User: What surface does this minibinder cover on its target, a molybdopterin-dependent oxidoreductase from Burkholderia, or possibly one domain of it?

Target: MKSAFVVMAMWSMAWCNSGYCYNLTISGDISNFTDPEAKEYVFTEADLMRLPVRTIRTSTAWTPVSLFEGVSVLDILKKVGGKGKYITAYTLDDYYGDIPISDFEKYGAILAYKMNGKYLSIENFGPFFIVYPRDTGGGELSGPLYSTRFIWQIYKIIVK

Starting binder: MDIFPIPAEDGRYFVVLENVSPKEIRRVKSRLKDLLESGEVKLHPRGDFYIVNMPEEYLPLLQ

The predicted pose of the binder on its target:
């Protein structure tokens, strides 16, 4: 019998009084934890906004040219003590994608939380959206491989 | 329809489907019905394209 307790716990973890307050959970091959028992590091939105802001102005397959603002995954990895070569990003629509960590150095891809000055809502790529500089990347960033790496509605990242 | 299989771990593929007609996607969904229900295959609409996460052995079902 699935318990009402499990359902209630999931709802309470998603509850936010400000109307835009989403956590990002990091796990896997990391050495720093906010929850050592779960072996997770949980960033609040405010925690992410304290990391250096990065921007990319680009179109995507779903948007015209837009200004995306967010953080580098490399800065997240430094904070959590990440020791892998890949991340797997998990999304609210049951998609997941694998990204080599080297992409963030090579292309400067970001984990965006804003588009055109507005925080990303769940209905509009949010809460977090991995974006590459597609318009300046020499064409390869528009190809099928990188289409799998523009990942939206992210809530969890596993370092591998 | 254009089919771009991208290798993933554990014998799986992320398959990008581009230029997909409504008839073609209905056929793909029909062929994959039991696998989609079991969760062995995942189909993700992405506006103008689709991403299919599937084991390699099922790639022929996309033709």

Model: The binder's four strands cover a patch that includes the target's strand residues Asp94, Tyr95 and Tyr96, helical residues Pro144, Leu145, Ser147 and Thr148, and loop residues Trp62, Asp93 and Trp152. Every structure and outcome here comes from computational prediction, with nothing measured in an experiment.

User: The first round changes binder phenylalanine 14 to asparagine. The ring sits on the second strand, against target Tyr96. What happens?

Model: Predicted binding is greatly improved, and this becomes the current lead. Asn14 packs on target Tyr95 and hydrogen-bonds to the backbone of Tyr96. Binder Ala8 and Glu9 now reach Tyr96 too, and Ile6 reaches target Thr148, although binder Arg46 leaves Tyr95. The smaller amide probably lets the binder settle closer while satisfying a backbone group.

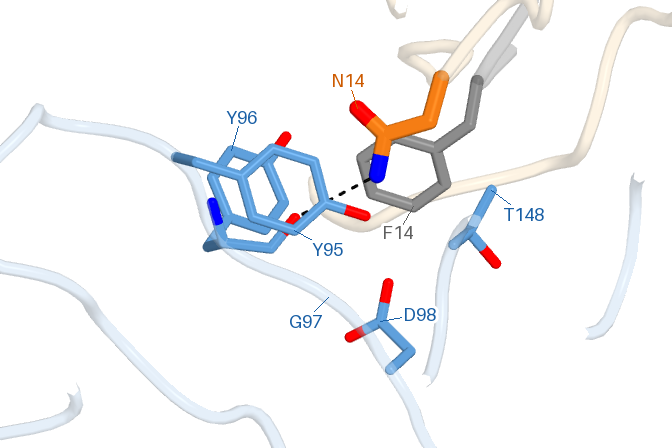
Phenylalanine 14 to asparagine near target Tyr95 and Tyr96, with the old side chain gray, the new one orange and target residues blue. Here and below, any dashes link polar atoms that lie close in one sampled model; the text goes by what most predictions agree on, which may be fewer bonds.

User: On the binder's third strand, His44 rests on target Tyr95. How does histidine 44 to asparagine fare?

Model: It greatly reduces predicted binding, so the current lead stays. The variant has no reliable pose from which to read contacts. Asparagine may offer too little flat surface to replace a ring against tyrosine.

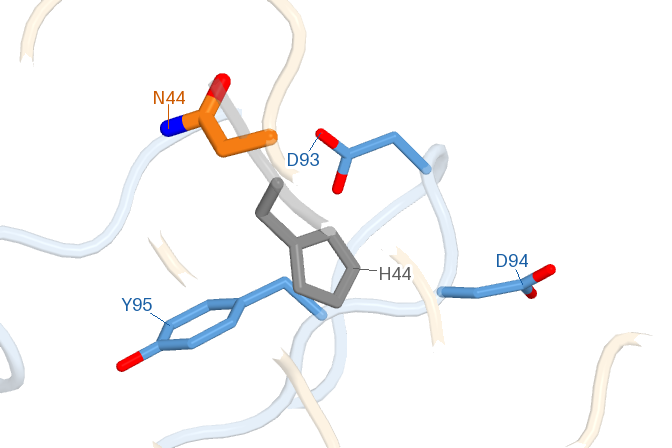
Histidine 44 to asparagine, overlaid on the earlier design's pose, near target Asp93, Asp94 and Tyr95.

User: And histidine 44 to phenylalanine, at that same Tyr95 contact?

Model: Predicted binding is improved, and Phe44 joins Asn14 in the current lead. It packs against both Tyr95 and Asp94 of the target. Together, these rounds suggest that the position rewards a broad ring and can do without histidine's polar atoms.

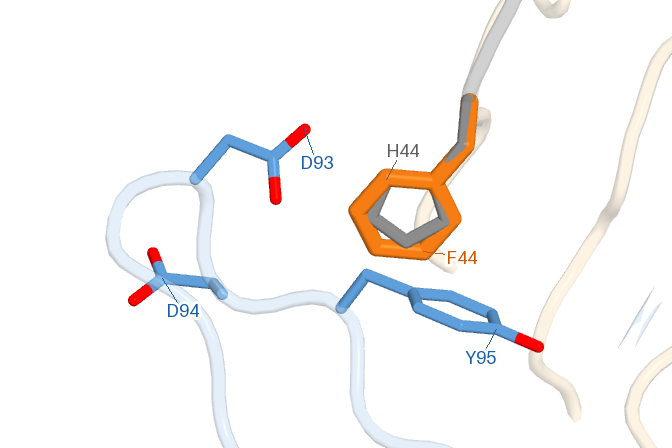
Histidine 44 to phenylalanine beside target Asp93, Asp94 and Tyr95.

User: Binder Ile6, on the first strand, touches target Leu145 and Thr148. What about isoleucine 6 to glutamine?

Model: That reduces predicted binding, so Ile6 stays. Glutamine reaches the same partners, but a polar amide is probably a poorer match for leucine's hydrocarbon surface.

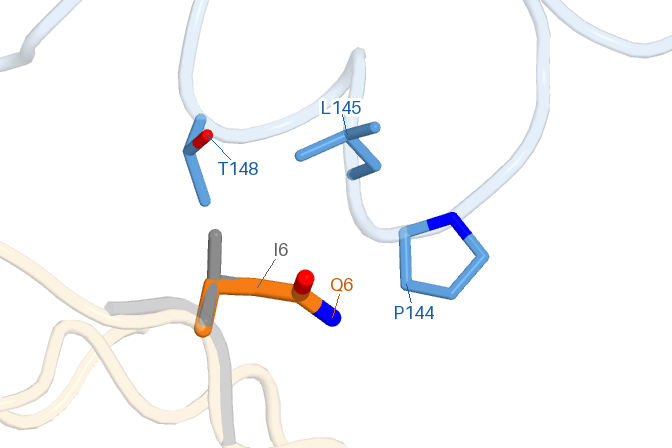
Isoleucine 6 to glutamine near target Pro144, Leu145 and Thr148.

User: The fourth strand's Phe49 lies against target Trp62 and Ser147. What does phenylalanine 49 to serine do?

Model: Predicted binding is reduced, and the substitution is dropped. Ser49 makes no lasting contact with the target. Binder Arg46 gains hydrogen bonds to the backbone of target Ser147 and Phe150, but these apparently cannot repay the loss of aromatic packing.

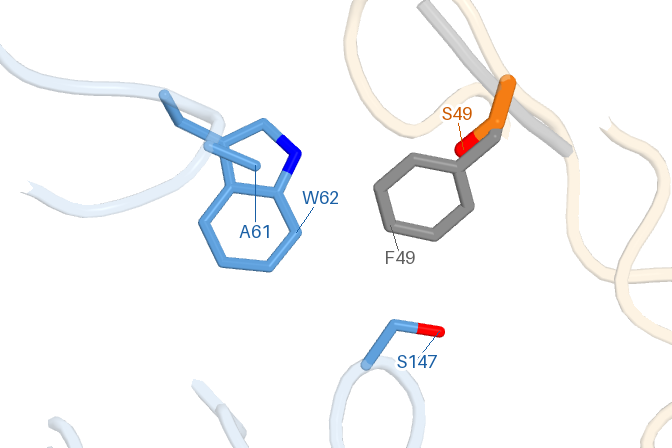
Phenylalanine 49 to serine near target Ala61, Trp62 and Ser147.

User: Back on the first strand, Phe4 packs on target Pro144. How about phenylalanine 4 to histidine?

Model: This leaves predicted binding essentially unchanged, and the current lead keeps Phe4. Histidine also sits against Pro144, so either flat ring seems able to cover the proline.

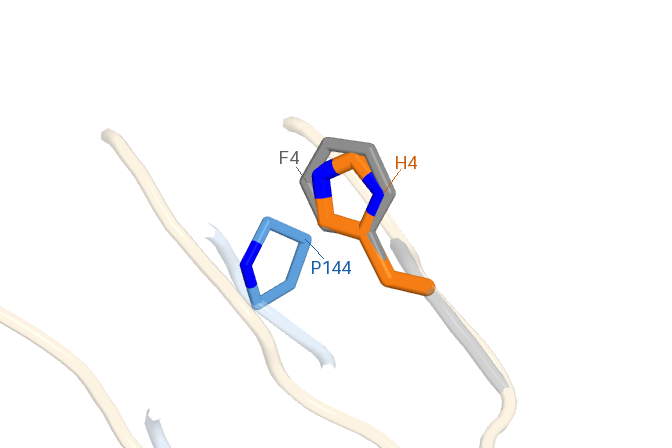
Phenylalanine 4 to histidine beside target Pro144.

User: This round pairs lysine 42 to phenylalanine with phenylalanine 49 to glutamate. Binder Lys42, on the third strand, forms a salt bridge with target Asp94, while Phe49 covers Trp62 and Ser147. What is the result?

Model: Predicted binding is greatly reduced, and neither substitution is kept. The binder cannot be placed with confidence. Losing a charge pair while swapping an aromatic contact for an acid could explain it, but the blame cannot be divided. The serine round suggests that Phe49 matters, whereas Lys42 has no separate test.

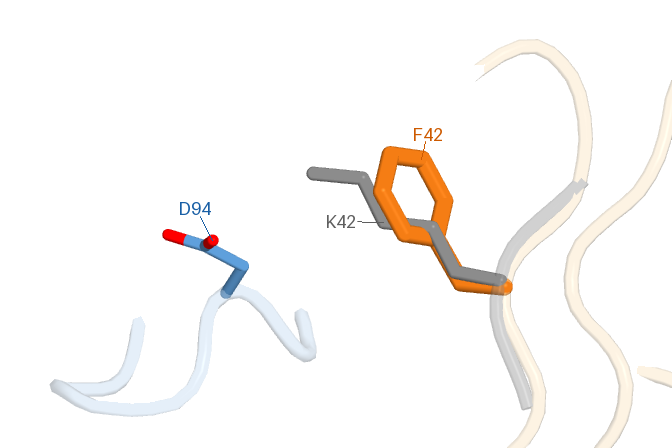
Lysine 42 to phenylalanine, overlaid on the earlier design's pose, near target Asp94.

User: What about arginine 12 to phenylalanine together with glycine 47 to serine? Binder Arg12, on the second strand, only grazes target Tyr96, and Gly47, in a loop, only brushes Trp62.

Model: The pair reduces predicted binding and is set aside. Both new residues remain marginal contacts, but binder Glu9 loses its packing and backbone hydrogen bond with Tyr96. An indirect shift of that loop may be responsible, though which substitution causes it is unclear.

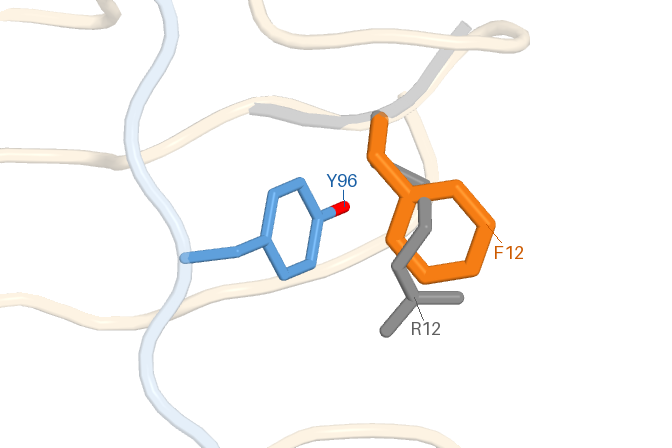
Arginine 12 to phenylalanine near target Tyr96.

User: And arginine 12 to lysine alone, starting from that same light touch on Tyr96?

Model: Predicted binding is about the same, so Arg12 remains. Lysine also hardly meets Tyr96, and one long, positive side chain probably serves as well as another here.

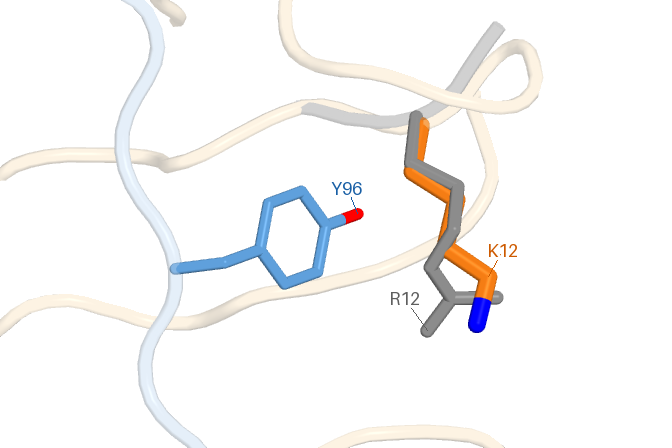
Arginine 12 to lysine near target Tyr96.

User: Binder Val16, on the second strand, packs on target Pro144. What follows from valine 16 to threonine?

Model: Predicted binding is reduced, and valine stays. Thr16 keeps the packing and adds a hydrogen bond to the backbone of Pro144. The two side chains have similar shapes, so the likely cost is taking a hydroxyl away from water, which the new bond may not offset.

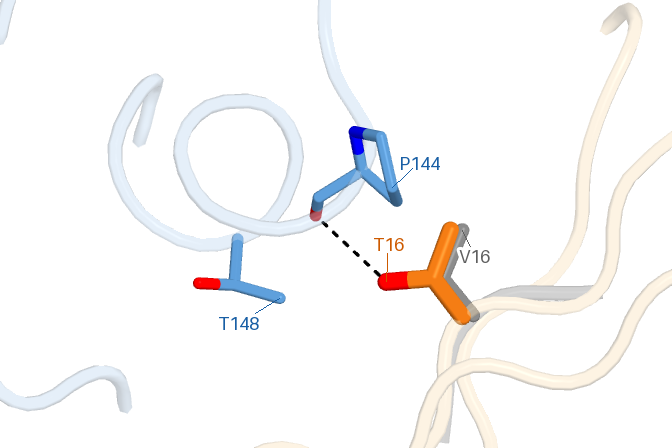
Valine 16 to threonine near target Pro144 and Thr148.

User: In a binder loop, Glu9 packs on target Tyr96 and Lys160, makes backbone hydrogen bonds to Tyr96 and Asp98, and forms a salt bridge with Lys160. It also lies near Asp98's like charge. How does glutamate 9 to aspartate compare?

Model: Predicted binding is effectively unchanged, and Glu9 stays. The shorter acid no longer packs on Lys160 but keeps the other interactions, including the likely repulsion from Asp98, which may explain the tie.

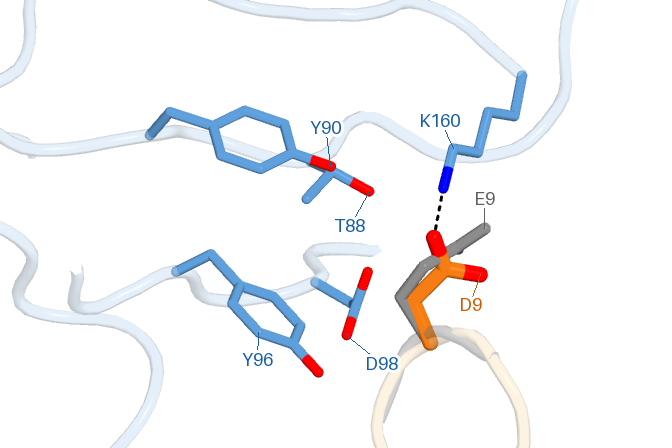
Glutamate 9 to aspartate among target Tyr96, Asp98 and Lys160.

User: Glutamate 9 to glutamine removes the charge facing Asp98 and Lys160. What then?

Model: Again predicted binding holds level, and the current lead stands. Gln9 packs on Tyr96 and hydrogen-bonds to target Thr88, Tyr90, Asp98 and Lys160. Those bonds and relief from repulsion may balance the lost salt bridge.

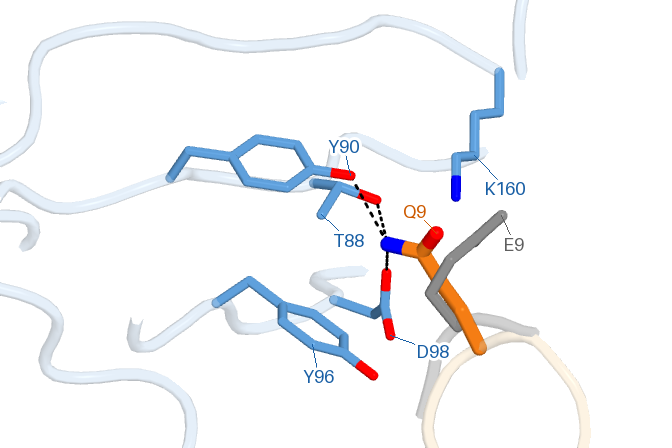
Glutamate 9 to glutamine among target Thr88, Tyr90, Tyr96, Asp98 and Lys160.

User: And reversing the charge between those same neighbors, with glutamate 9 to arginine?

Model: There is no real change in predicted binding, so it is not adopted. Arg9 packs on target Tyr86 and Asp98, keeps the backbone bond to Asp98 and forms a salt bridge with it. With both an acid and a base nearby, either charge can apparently find a partner.

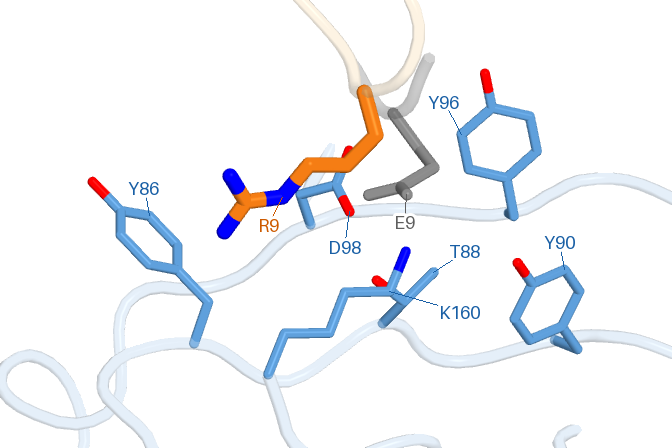
Glutamate 9 to arginine near target Tyr86, Asp98 and Lys160.

User: What about glutamate 9 to proline, given glutamate's backbone bonds to Tyr96 and Asp98?

Model: Predicted binding remains unchanged, as does the current lead. Pro9 packs on Tyr96 and Asp98 without those bonds. Binder Asn14 gains a hydrogen bond to target Tyr95, while binder Ala8 loses touch with Tyr96. The position seems tolerant, with no single interaction indispensable.

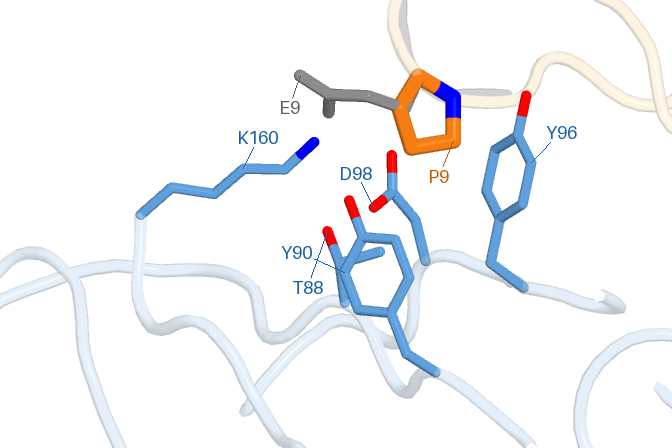
Glutamate 9 to proline near target Tyr96, Asp98 and Lys160.

User: Binder Ile51, on the fourth strand, touches target Tyr95 and Thr148. How does isoleucine 51 to methionine do?

Model: It reduces predicted binding, so Ile51 is retained. Methionine touches the same residues, and the contacts alone do not explain the drop. Isoleucine's stiffer, branched shape may suit this strand better.

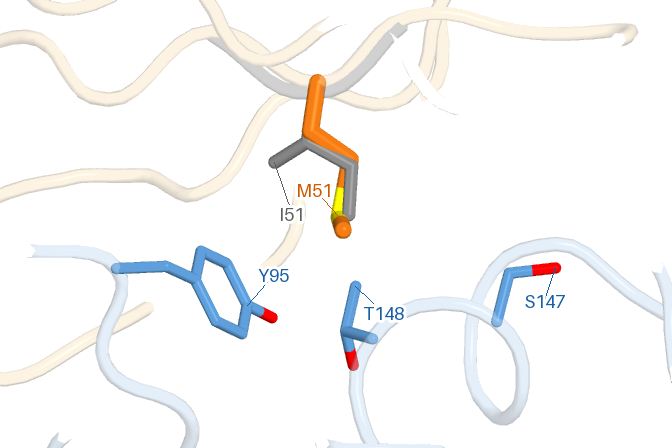
Isoleucine 51 to methionine near target Tyr95, Ser147 and Thr148.

User: This round combines alanine 8 to leucine with glutamate 9 to isoleucine. Binder Ala8, on the first strand, touches target Tyr96, and Glu9 contacts Tyr96, Asp98 and Lys160. What happens?

Model: Predicted binding is improved, and both substitutions enter the current lead. Leu8 packs on Tyr96 and Asp98. Ile9 packs on target Tyr86, Asp98 and Lys160, keeping the backbone bond to Asp98. Binder Asp10 now packs on and hydrogen-bonds to Tyr96, and Asn14 gains a hydrogen bond to Tyr95. Broader packing may seat the loop better, but neither substitution appears alone, so the credit belongs to the pair.

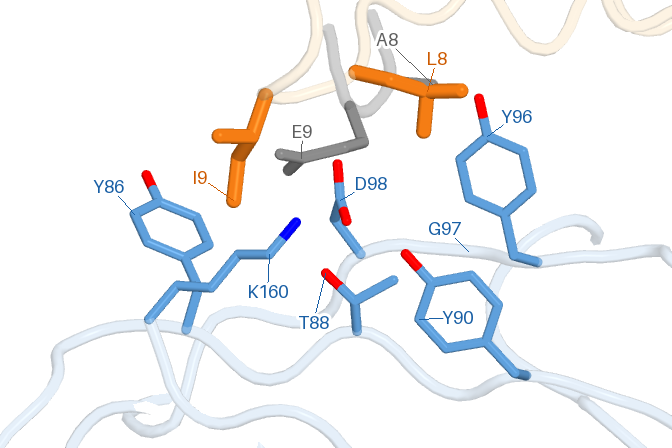
Alanine 8 to leucine and glutamate 9 to isoleucine near target Tyr86, Tyr96, Asp98 and Lys160.

User: Which design is best overall?

Model: The one carrying Leu8, Ile9, Asn14 and Phe44. Its modelled interface is confident, and its predicted binding is greatly improved over the start.

Final binder: MDIFPIPLIDGRYNVVLENVSPKEIRRVKSRLKDLLESGEVKLFPRGDFYIVNMPEEYLPLLQ

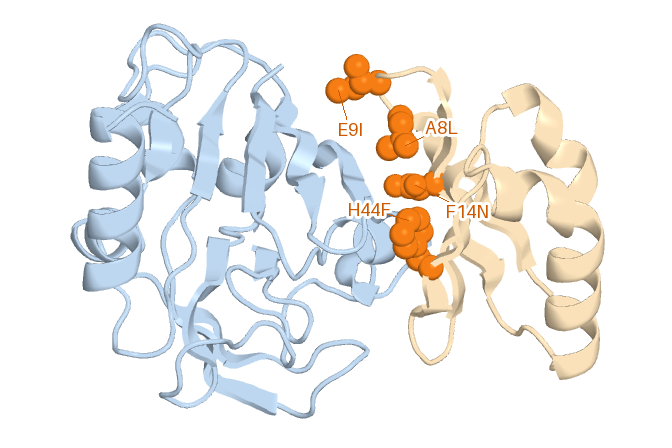
The final complex, with the target pale blue, the binder pale orange and side chains that differ from the start as orange spheres.

User: So what does this target want from a binder?

Model: The predictions favor close coverage of the target strand from Asp94 to Asp98. That means a small amide at binder position 14 to bond with Tyr96's backbone, phenylalanine at 44 against Tyr95, and leucine and isoleucine together at 8 and 9. Position 9 otherwise accepts varied chemistry.

Against the target's helical stretch, they favor branched, nonpolar side chains at binder positions 6, 16 and 51, and accept either phenylalanine or histidine at 4. Phenylalanine at 49 covers target Trp62. Binder Lys42 and Arg46 pair with target Asp94 and Asp93, and binder Asn53 bonds to Tyr96, though none is tested alone.

The predictions argue against the bulky phenylalanine at binder position 14, removing the rings at 44 or 49, polar replacements at 6 or 16, and methionine at 51. On this surface, an extra hydrogen bond does not reliably make up for lost nonpolar contact.